Ranking antibody variants against an HPt domain-containing protein

Target, an HPt domain-containing protein from Rhodobacterales: MIDWTRIRELRDEIGQDDFQEIVDLFLFEVEDTIAELDAVSGNACLLEQKLHFLKGSALNLGFEALSRHCRAGERAAAKGNPEDVDFAQLKDIFMRSRAAFFREVKTQLAA

Starting antibody Fv, with VH and VL each numbered sequentially: VH: QVQLVQSGAEVKKPGSSVKVSCKASGGSLKHSFFHWVRQAPGQGLEWIGRIAYPSLRTNYNQKFKGRATITADKSTSTAYMELSSLRSEDTAVYYCARFDVDPLDHGTYWGQGTLVTVSS VL: QIQLTQSPSSLSASVGDRVTITCSASSSVSRVYWYQQKPGKAPKAWIYYTSNLESGVPSRFSGSGSGTDYTLTISSLQPEDFATYYCQQSSDGAWTFGGGTKVEIK

In silico complex, binder last:
């Protein structure tokens, strides 16, 4: 669900003091984009663009499960099948990833 | 597409200060970190410090703490490095380098360098 | 805090030679970057995340390593490859550079 190796590498890159702030920014960007999906659901082109952005933001957070589902949705929208994208599933995967992240972050980053 | 343009060469007297600018263009700076690195003639690369563009929080090499001040102006997309109490051993090319947090992107973008010469 | 020791500090090699440059960290690091610098020019990003070649970098270059020991290898040295190569790491947002390895043509 979460690539903790990538998250540790991110912390090393930007430093502990800035790490939480950058993570919070990415989480906000993901939440904001997910909230916009219903508004563009009937437009395959816009939906594809939003899912592409969401895939990138999920990768920044190491949210592997979310990134995989965003890629699948992006492909479906690109083929002209925006109705195959399950927004409730994407929201659920994000919320579970976020919960797992905050539950585990202190333990995973203690080393 | 990303470009970093630094201010021009400077000649300074010992005991004075220098402030070098680094103007960024291209891409979003929301997740950018600006590092300052110097290179004395014939020598290697030496990290001075950095500024996190979003928070403006700074981190310095202990060697330069108390002499170096790194700032950024978000309205002009420009980072600055000021070095005070200059000595002849501060003669170097000063580089800014931009690191963007992006798992699909790569390395660090470098400015062209600014020669600072300290002589009496 | 973390020191990077590059070896050798300089080398002289012929076109076609295999060249290996090492970068040793004083304690474990998560990844290393490599830069190529030619005289009078800014450093140029060359290898990121230990082993990934930057765009436009010839496939004769490779990087590897983990923990404290990292290498850059040029499988068949070309005239355009003579430059100084630097390794770099980041720990808690602070950068450290190796001392550089100057590659010269014999």
């Amino acid at each position: 669900m979460i690539d903790w190796t990538r998250i540790r590498e991110l912390r090393d890159e930007i430093g502990q003091d800035d790490f939480q702030e950058i993570v919070d920014l990415f989480l906000f960007e993901v939440e904001d984009t997910i909230a916009e999906l219903d508004a563009v659901s009937g437009n395959a082109c816009l939906l594809e663009q939003k899912l592409h952005f969401l895939k990138g933001s999920a990768l920044n957070l190491g949210f592997e499960a979310l990134s995989r589902h965003c890629r699948a949705g992006e492909r479906a929208a690109a083929k002209g099948n925006p109705e195959d994208v399950d927004f409730a599933q994407l929201k659920d995967i994000f919320m579970r990833s976020r919960a797992a992240f905050f539950r585990e972050v202190k333990t995973q980053l203690a080393a | 597409q990303v470009q970093l343009v630094q201010s021009g060469a400077e000649v300074k007297k010992p005991g004075s200060s220098v402030k070098v600018s680094c103007k960024a263009s291209g891409g979003s700076l929301k997740h950018s970190f600006f590092h300052w690195v110097r290179q004395a003639p014939g020598q290697g690369l030496e990290w001075i410090g950095r500024i996190a563009y979003p928070s403006l929080r700074t981190n310095y090499n202990q060697k330069f703490k108390g002499r170096a001040t790194i700032t950024a102006d978000k309205s002009t997309s420009t980072a600055y490095m000021e070095l005070s109490s200059l000595r002849s051993e501060d003669t170097a090319v000063y580089y800014c380098a931009r690191f963007d947090v992006d798992p699909l992107d790569h390395g660090t973008y470098w400015g062209q360098g600014t020669l600072v010469t300290v002589s009496s | 805090q973390i020191q990077l020791t590059q070896s050798p500090s300089s080398l002289s090699a012929s076109v076609g030679d295999r060249v290996t440059i090492t970068c040793s960290a004083s304690s474990s690091v998560s990844r290393v970057y490599w830069y190529q610098q030619k005289p009078g020019k800014a450093p140029k990003a060359w290898i990121y995340y230990t082993s990934n070649l930057e765009s436009g970098v010839p496939s004769r270059f490779s990087g590897s390593g983990s923990g404290t020991d990292y290498t850059l290898t040029i499988s068949s040295l070309q005239p355009e490859d003579f430059a100084t190569y630097y390794c770099q790491q980041s720990s808690d947002g602070a950068w450290t550079f190796g001392g550089g390895t100057k590659v010269e043509i014999k």

All structures and binding outcomes here are predictions from a modeled interface, not measurements.

1. The first substitution is VH D102T, at an aspartate that only grazes target N60. One would expect this variant to bind more weakly than the starting design, which remains the incumbent. Threonine grazes N60 too, so the contacts do not explain the drop.

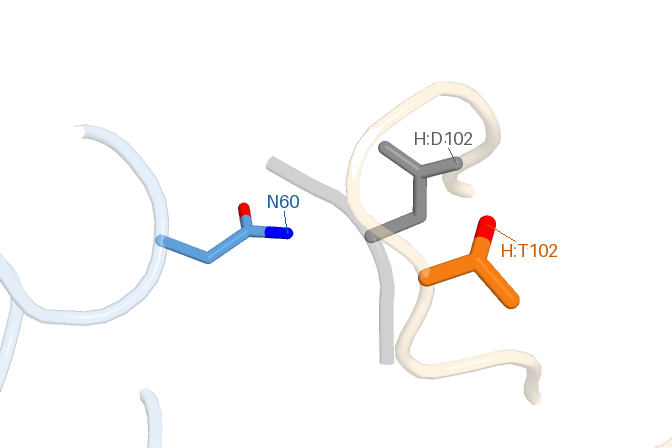
VH D102T beside target N60, with the old side chain gray, the new one orange and the target blue. The close-ups each come from a single predicted structure, whose polar contacts are dashed; the text goes by what most predictions agree on, which may be fewer bonds.

2. VH H31I + VL G93N replaces a histidine that lies against target I22, L25 and F26 and hydrogen-bonds to E29, and a glycine whose backbone bonds to that of target D12. Should both be made, recognition is predicted to deteriorate sharply. The complex cannot be modeled reliably. Isoleucine's side chain cannot hydrogen-bond and asparagine may crowd the glycine's site, but neither can be singled out.

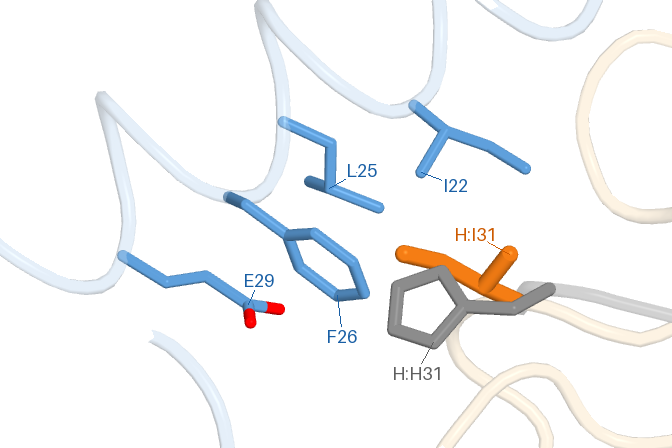
VH H31I with target I22, L25, F26 and E29.

3. VH H31R + A52L + F99L changes that same histidine, an alanine brushing target D18, and a phenylalanine resting on target E13. With these, the binder likely ranks below the incumbent. Arginine keeps the hydrophobic contacts and forms a salt bridge with target E29, while VH L52 meets target D18 and I22. However, VH L99 has no stable partner, and VH S55 switches from target D18 to E21. That rearrangement may outweigh the gains.

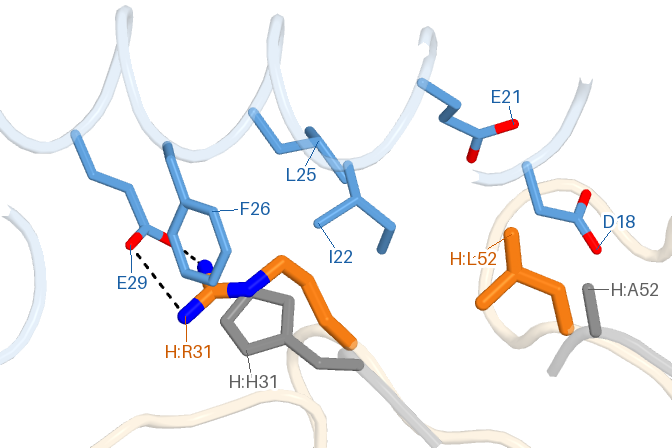
VH H31R + A52L with target D18, E21, I22, L25, F26 and E29.

4. VH P54I + VL S30D alters a proline skimming target I22 and a serine hydrogen-bonded to target D12. Incorporating them is predicted to boost affinity, making this the incumbent. Isoleucine lightly touches target I22 and L25, and VH K30 now lies against L25. The aspartate sits near the like-charged target D12, but VL R31 moves a salt bridge from target E13 to D12. Better coverage of the hydrophobic patch may help, though the two effects are not separated.

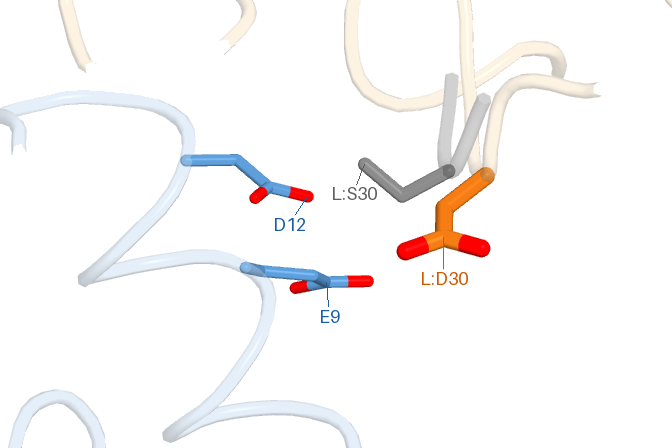
VL S30D with target E9 and D12.

5. In VH S55H + VH P103L + VL D92L, the original serine bonds to target D18, the proline grazes G56 and N60, and the aspartate bonds to the backbones of D12 and Q16. One would expect much weaker binding than the incumbent's. Histidine rests on target E21, and VH L103 reaches target R6, L59 and N60. The replaced residues' bonds to D18 and Q16 vanish, and the new packing may be a poor exchange.

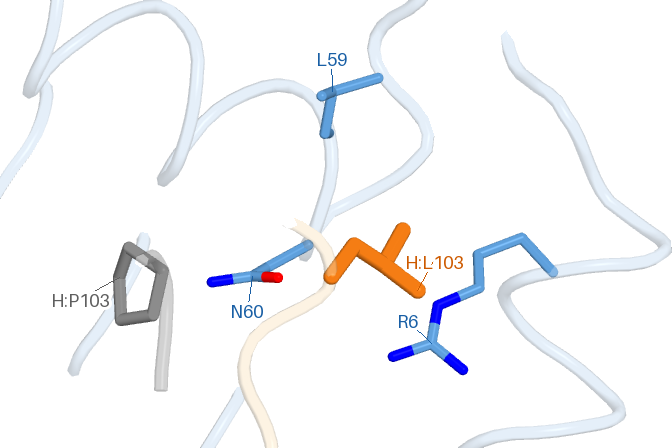
VH P103L with target R6, L59 and N60, the old binder overlaid on the new pose.

6. VH H31R + S55N + F99M changes the histidine on target L25, F26 and E29, the serine on D18, and the phenylalanine on E13. Should these be made, recognition is expected to deteriorate. Asparagine bonds to target D18 and E21, and methionine stays on E13. Arginine pairs with target E29 but leaves L25. Both H31R variants fall behind, hinting that histidine fits better, though neither isolates it.

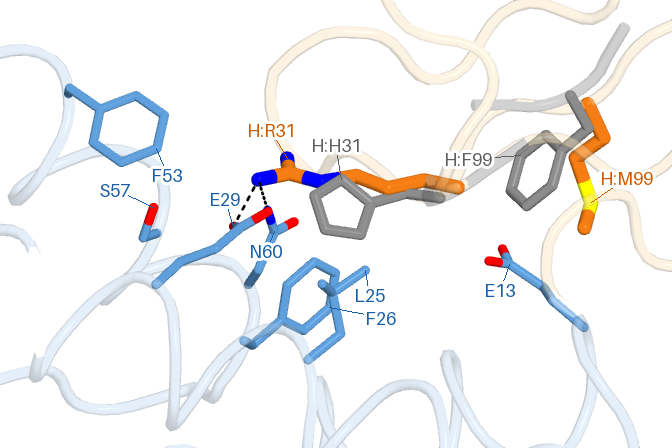
VH H31R + F99M with target residues including E13, L25, F26 and E29.

7. VH F33H + P103L replaces a ring nestled against target I14, D18 and I22, along with the proline near G56 and N60. This binder likely ranks far below the incumbent. Leucine contacts target R6 and N60, while histidine retains only I14. A smaller, polar ring probably covers the isoleucines poorly, but P103L, shared with variant 5, could also be responsible.

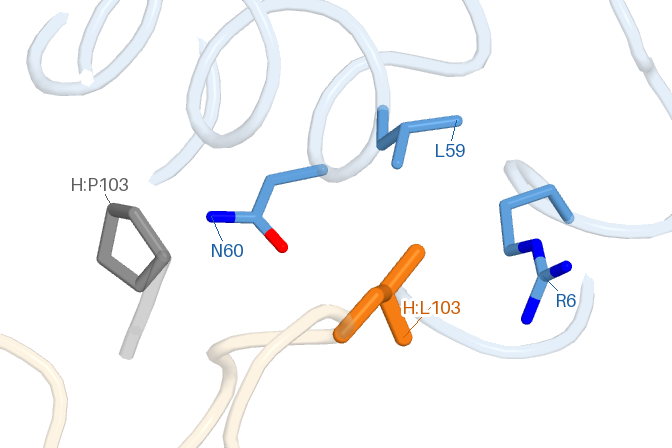
VH P103L with target R6, L59 and N60, the old binder superimposed on the new pose.

8. VH F33G + R57S + L104V changes the same phenylalanine, an arginine that holds target D17 and forms a salt bridge with D18, and a leucine with no lasting contact. Incorporating them is predicted to reduce affinity greatly. No dependable structure emerges. Removing both the ring and the positive charge plausibly strips away much of the grip around target D18.

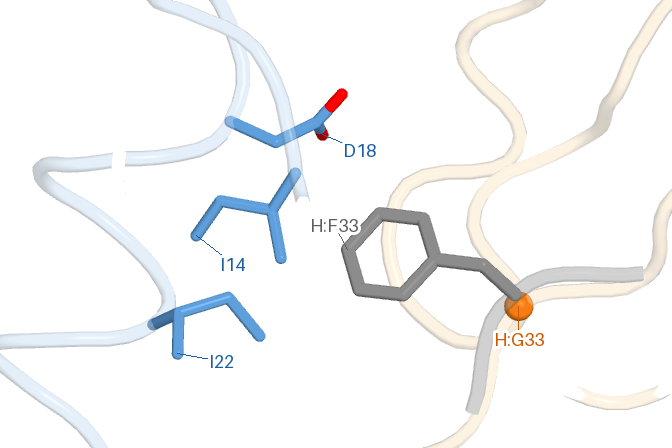
VH F33G with target I14, D18 and I22, the variant overlaid on the earlier design's pose.

9. VH K30N + S55K + R57H replaces a lysine that lies on target L25 and pairs with E29, plus the serine and arginine holding D18. One would expect binding about as tight as that of the incumbent, which stays. Asparagine makes only glancing contacts, but the new lysine rests on target E21 and histidine hydrogen-bonds to D18. Added packing by VH A52 and I54 may offset the lost salt bridges.

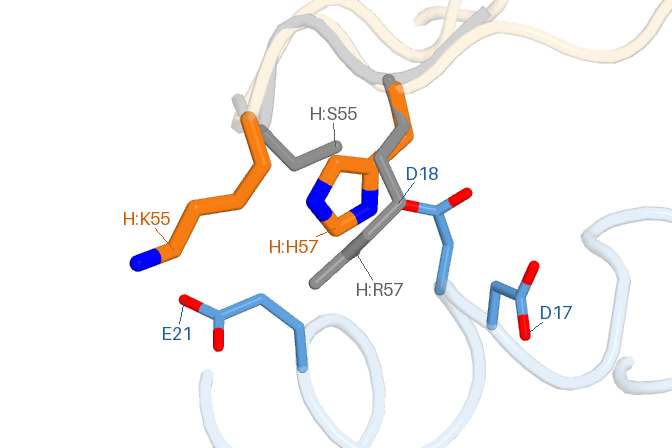
VH R57H + S55K with target D17, D18 and E21.

10. VH I54L + VH F99L + VL D92N alters, respectively, light contacts with target I22 and L25, packing against E13, and bonds to the D12 and Q16 backbones. Should these be made, predicted recognition continues essentially unaltered, and the incumbent stays. Each replacement preserves those contacts, and VH H106 also engages target E13. The substitutions appear conservative enough to do the same jobs.

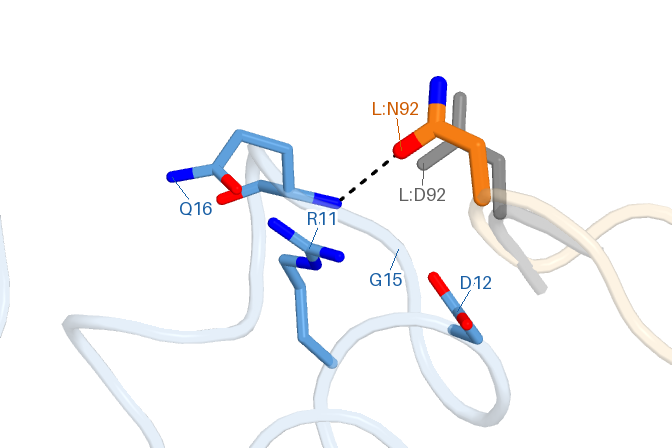
VL D92N with target R11, D12, G15 and Q16.

11. VH K30Y changes only the lysine spanning target L25 and E29. With it, the binder likely ranks below the incumbent. Tyrosine keeps the L25 contact but cannot form the salt bridge. That loss probably matters here, whereas variant 9 had other substitutions that could compensate.

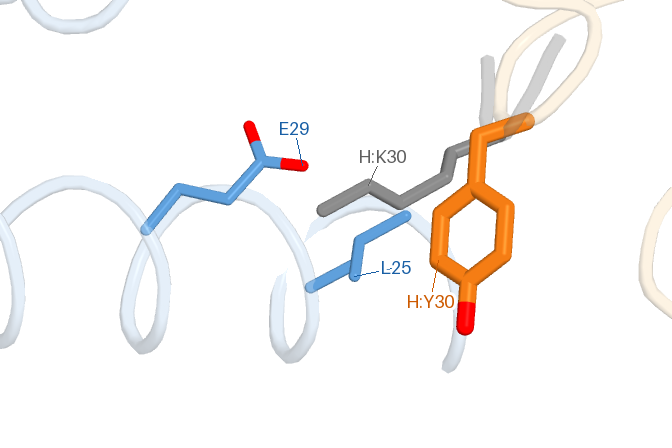
VH K30Y with target L25 and E29.

12. VH K30R + VH R57S + VL G93L changes that lysine, the arginine on target D17 and D18, and the glycine bonded to D12. Incorporating them is expected to reduce affinity sharply. VH R30 preserves the lysine's contacts, but serine offers only a hydrogen bond to target D18. Leucine lies against target I14 and G15 and loses the D12 backbone bond. The latter two substitutions seem the likelier causes.

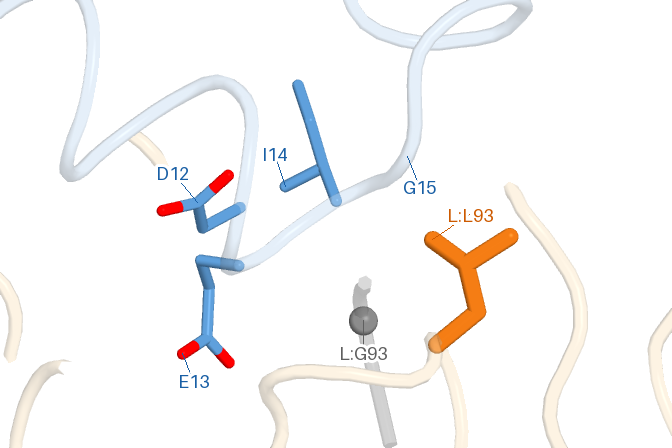
VL G93L with target D12, E13, I14 and G15.

13. VH R57S + VL G93H revisits the arginine on target D17 and D18 and the glycine on D12. One would expect weaker binding than the incumbent's. Serine again bonds only to D18, while histidine touches target G15 and keeps the D12 backbone bond. Retaining that bond may explain why the drop is milder than in variant 12.

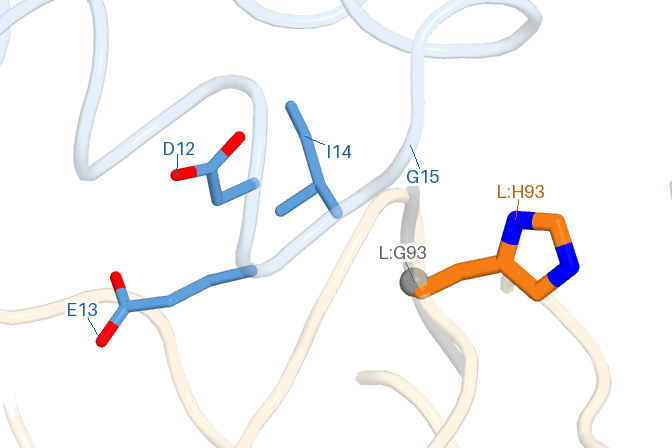
VL G93H with target D12, E13, I14 and G15.

14. VH V101L lengthens a side chain that sits against target L10 and F26. Should it be made, recognition is predicted to improve, and this variant becomes the incumbent. Leucine keeps L10 and gives up F26, while its backbone gains a hydrogen bond to target N60. The longer side chain may let the loop settle within bonding reach while staying on hydrophobic surface.

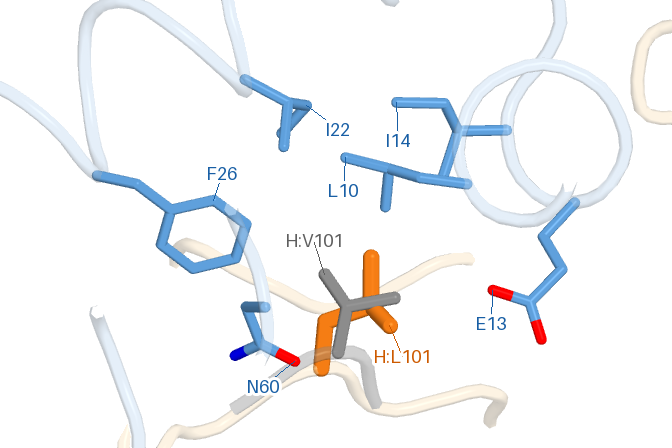
VH V101L with target L10, E13, I14, I22, F26 and N60.

15. VH K30N + VH L104H + VL G93Y replaces the lysine on target L25 and E29, a leucine now resting on H52 and F53, and the glycine on D12. This binder likely ranks far below the incumbent. Asparagine and histidine only skim the target, while tyrosine keeps the backbone bond and touches target G15. VH P103 also loses target F53. Giving up both a salt bridge and hydrophobic packing could account for the fall.

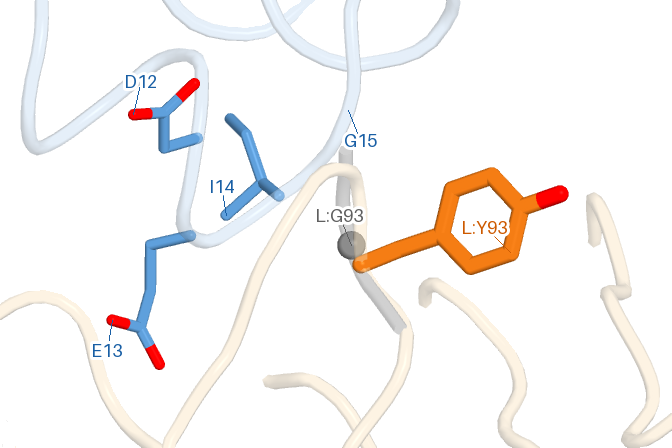
VL G93Y with target D12, E13, I14 and G15.

16. VH T58A + VH D100S + VL D30S changes two residues without stable target contacts and the aspartate beside target D12. Incorporating them is predicted to boost affinity, giving a new incumbent. The restored VL serine hydrogen-bonds to D12, while neither VH replacement engages the target. VH N59 gains a bond to target D17, and VL R31 shifts its salt bridge from target D12 to E9, though it nears the positive R6. Relief of repulsion at D12 is a plausible reason, but the VH substitutions may help indirectly.

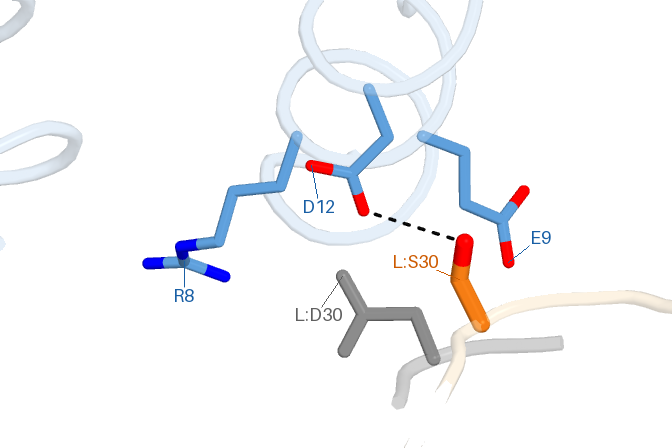
VL D30S with target R8, E9 and D12.

The best design overall is variant 16, predicted to bind far better than the start. It carries VH P54I + T58A + D100S + V101L, with VL back at its starting sequence.

Its sequence: VH: QVQLVQSGAEVKKPGSSVKVSCKASGGSLKHSFFHWVRQAPGQGLEWIGRIAYISLRANYNQKFKGRATITADKSTSTAYMELSSLRSEDTAVYYCARFSLDPLDHGTYWGQGTLVTVSS VL: QIQLTQSPSSLSASVGDRVTITCSASSSVSRVYWYQQKPGKAPKAWIYYTSNLESGVPSRFSGSGSGTDYTLTISSLQPEDFATYYCQQSSDGAWTFGGGTKVEIK

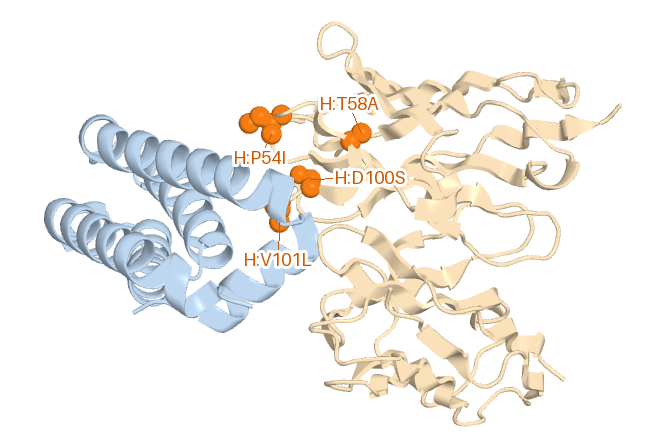
The final complex, with the target pale blue, the binder pale orange and side chains that differ from the start as orange spheres.

The predictions favor a binder that covers this target's hydrophobic helix surfaces and gives the surrounding acidic residues polar or positive partners. For coverage, they favor phenylalanine at VH 33 against target I14 and I22, an aliphatic residue at VH 54 near target L25, and leucine at VH 101, which in the final model meets target L10, I14 and F26. VH P103 and L104 cover target F53.

Among the acidic residues, target E29 suits lysine at VH 30 and histidine at VH 31, and target D18 suits donors such as VH R50, S55 and R57. Target D12 and E13 take hydrogen bonds from VL S30, Y33 and S90 and the backbone of VL 92 and 93.

The predictions argue against removing a salt bridge without compensation and, more tentatively, against an acid beside target D12. Every variant that replaces VH H31, F33 or P103, shortens VH R57 to serine, or enlarges VL G93 also ranks lower, although those substitutions appear only in combination with others.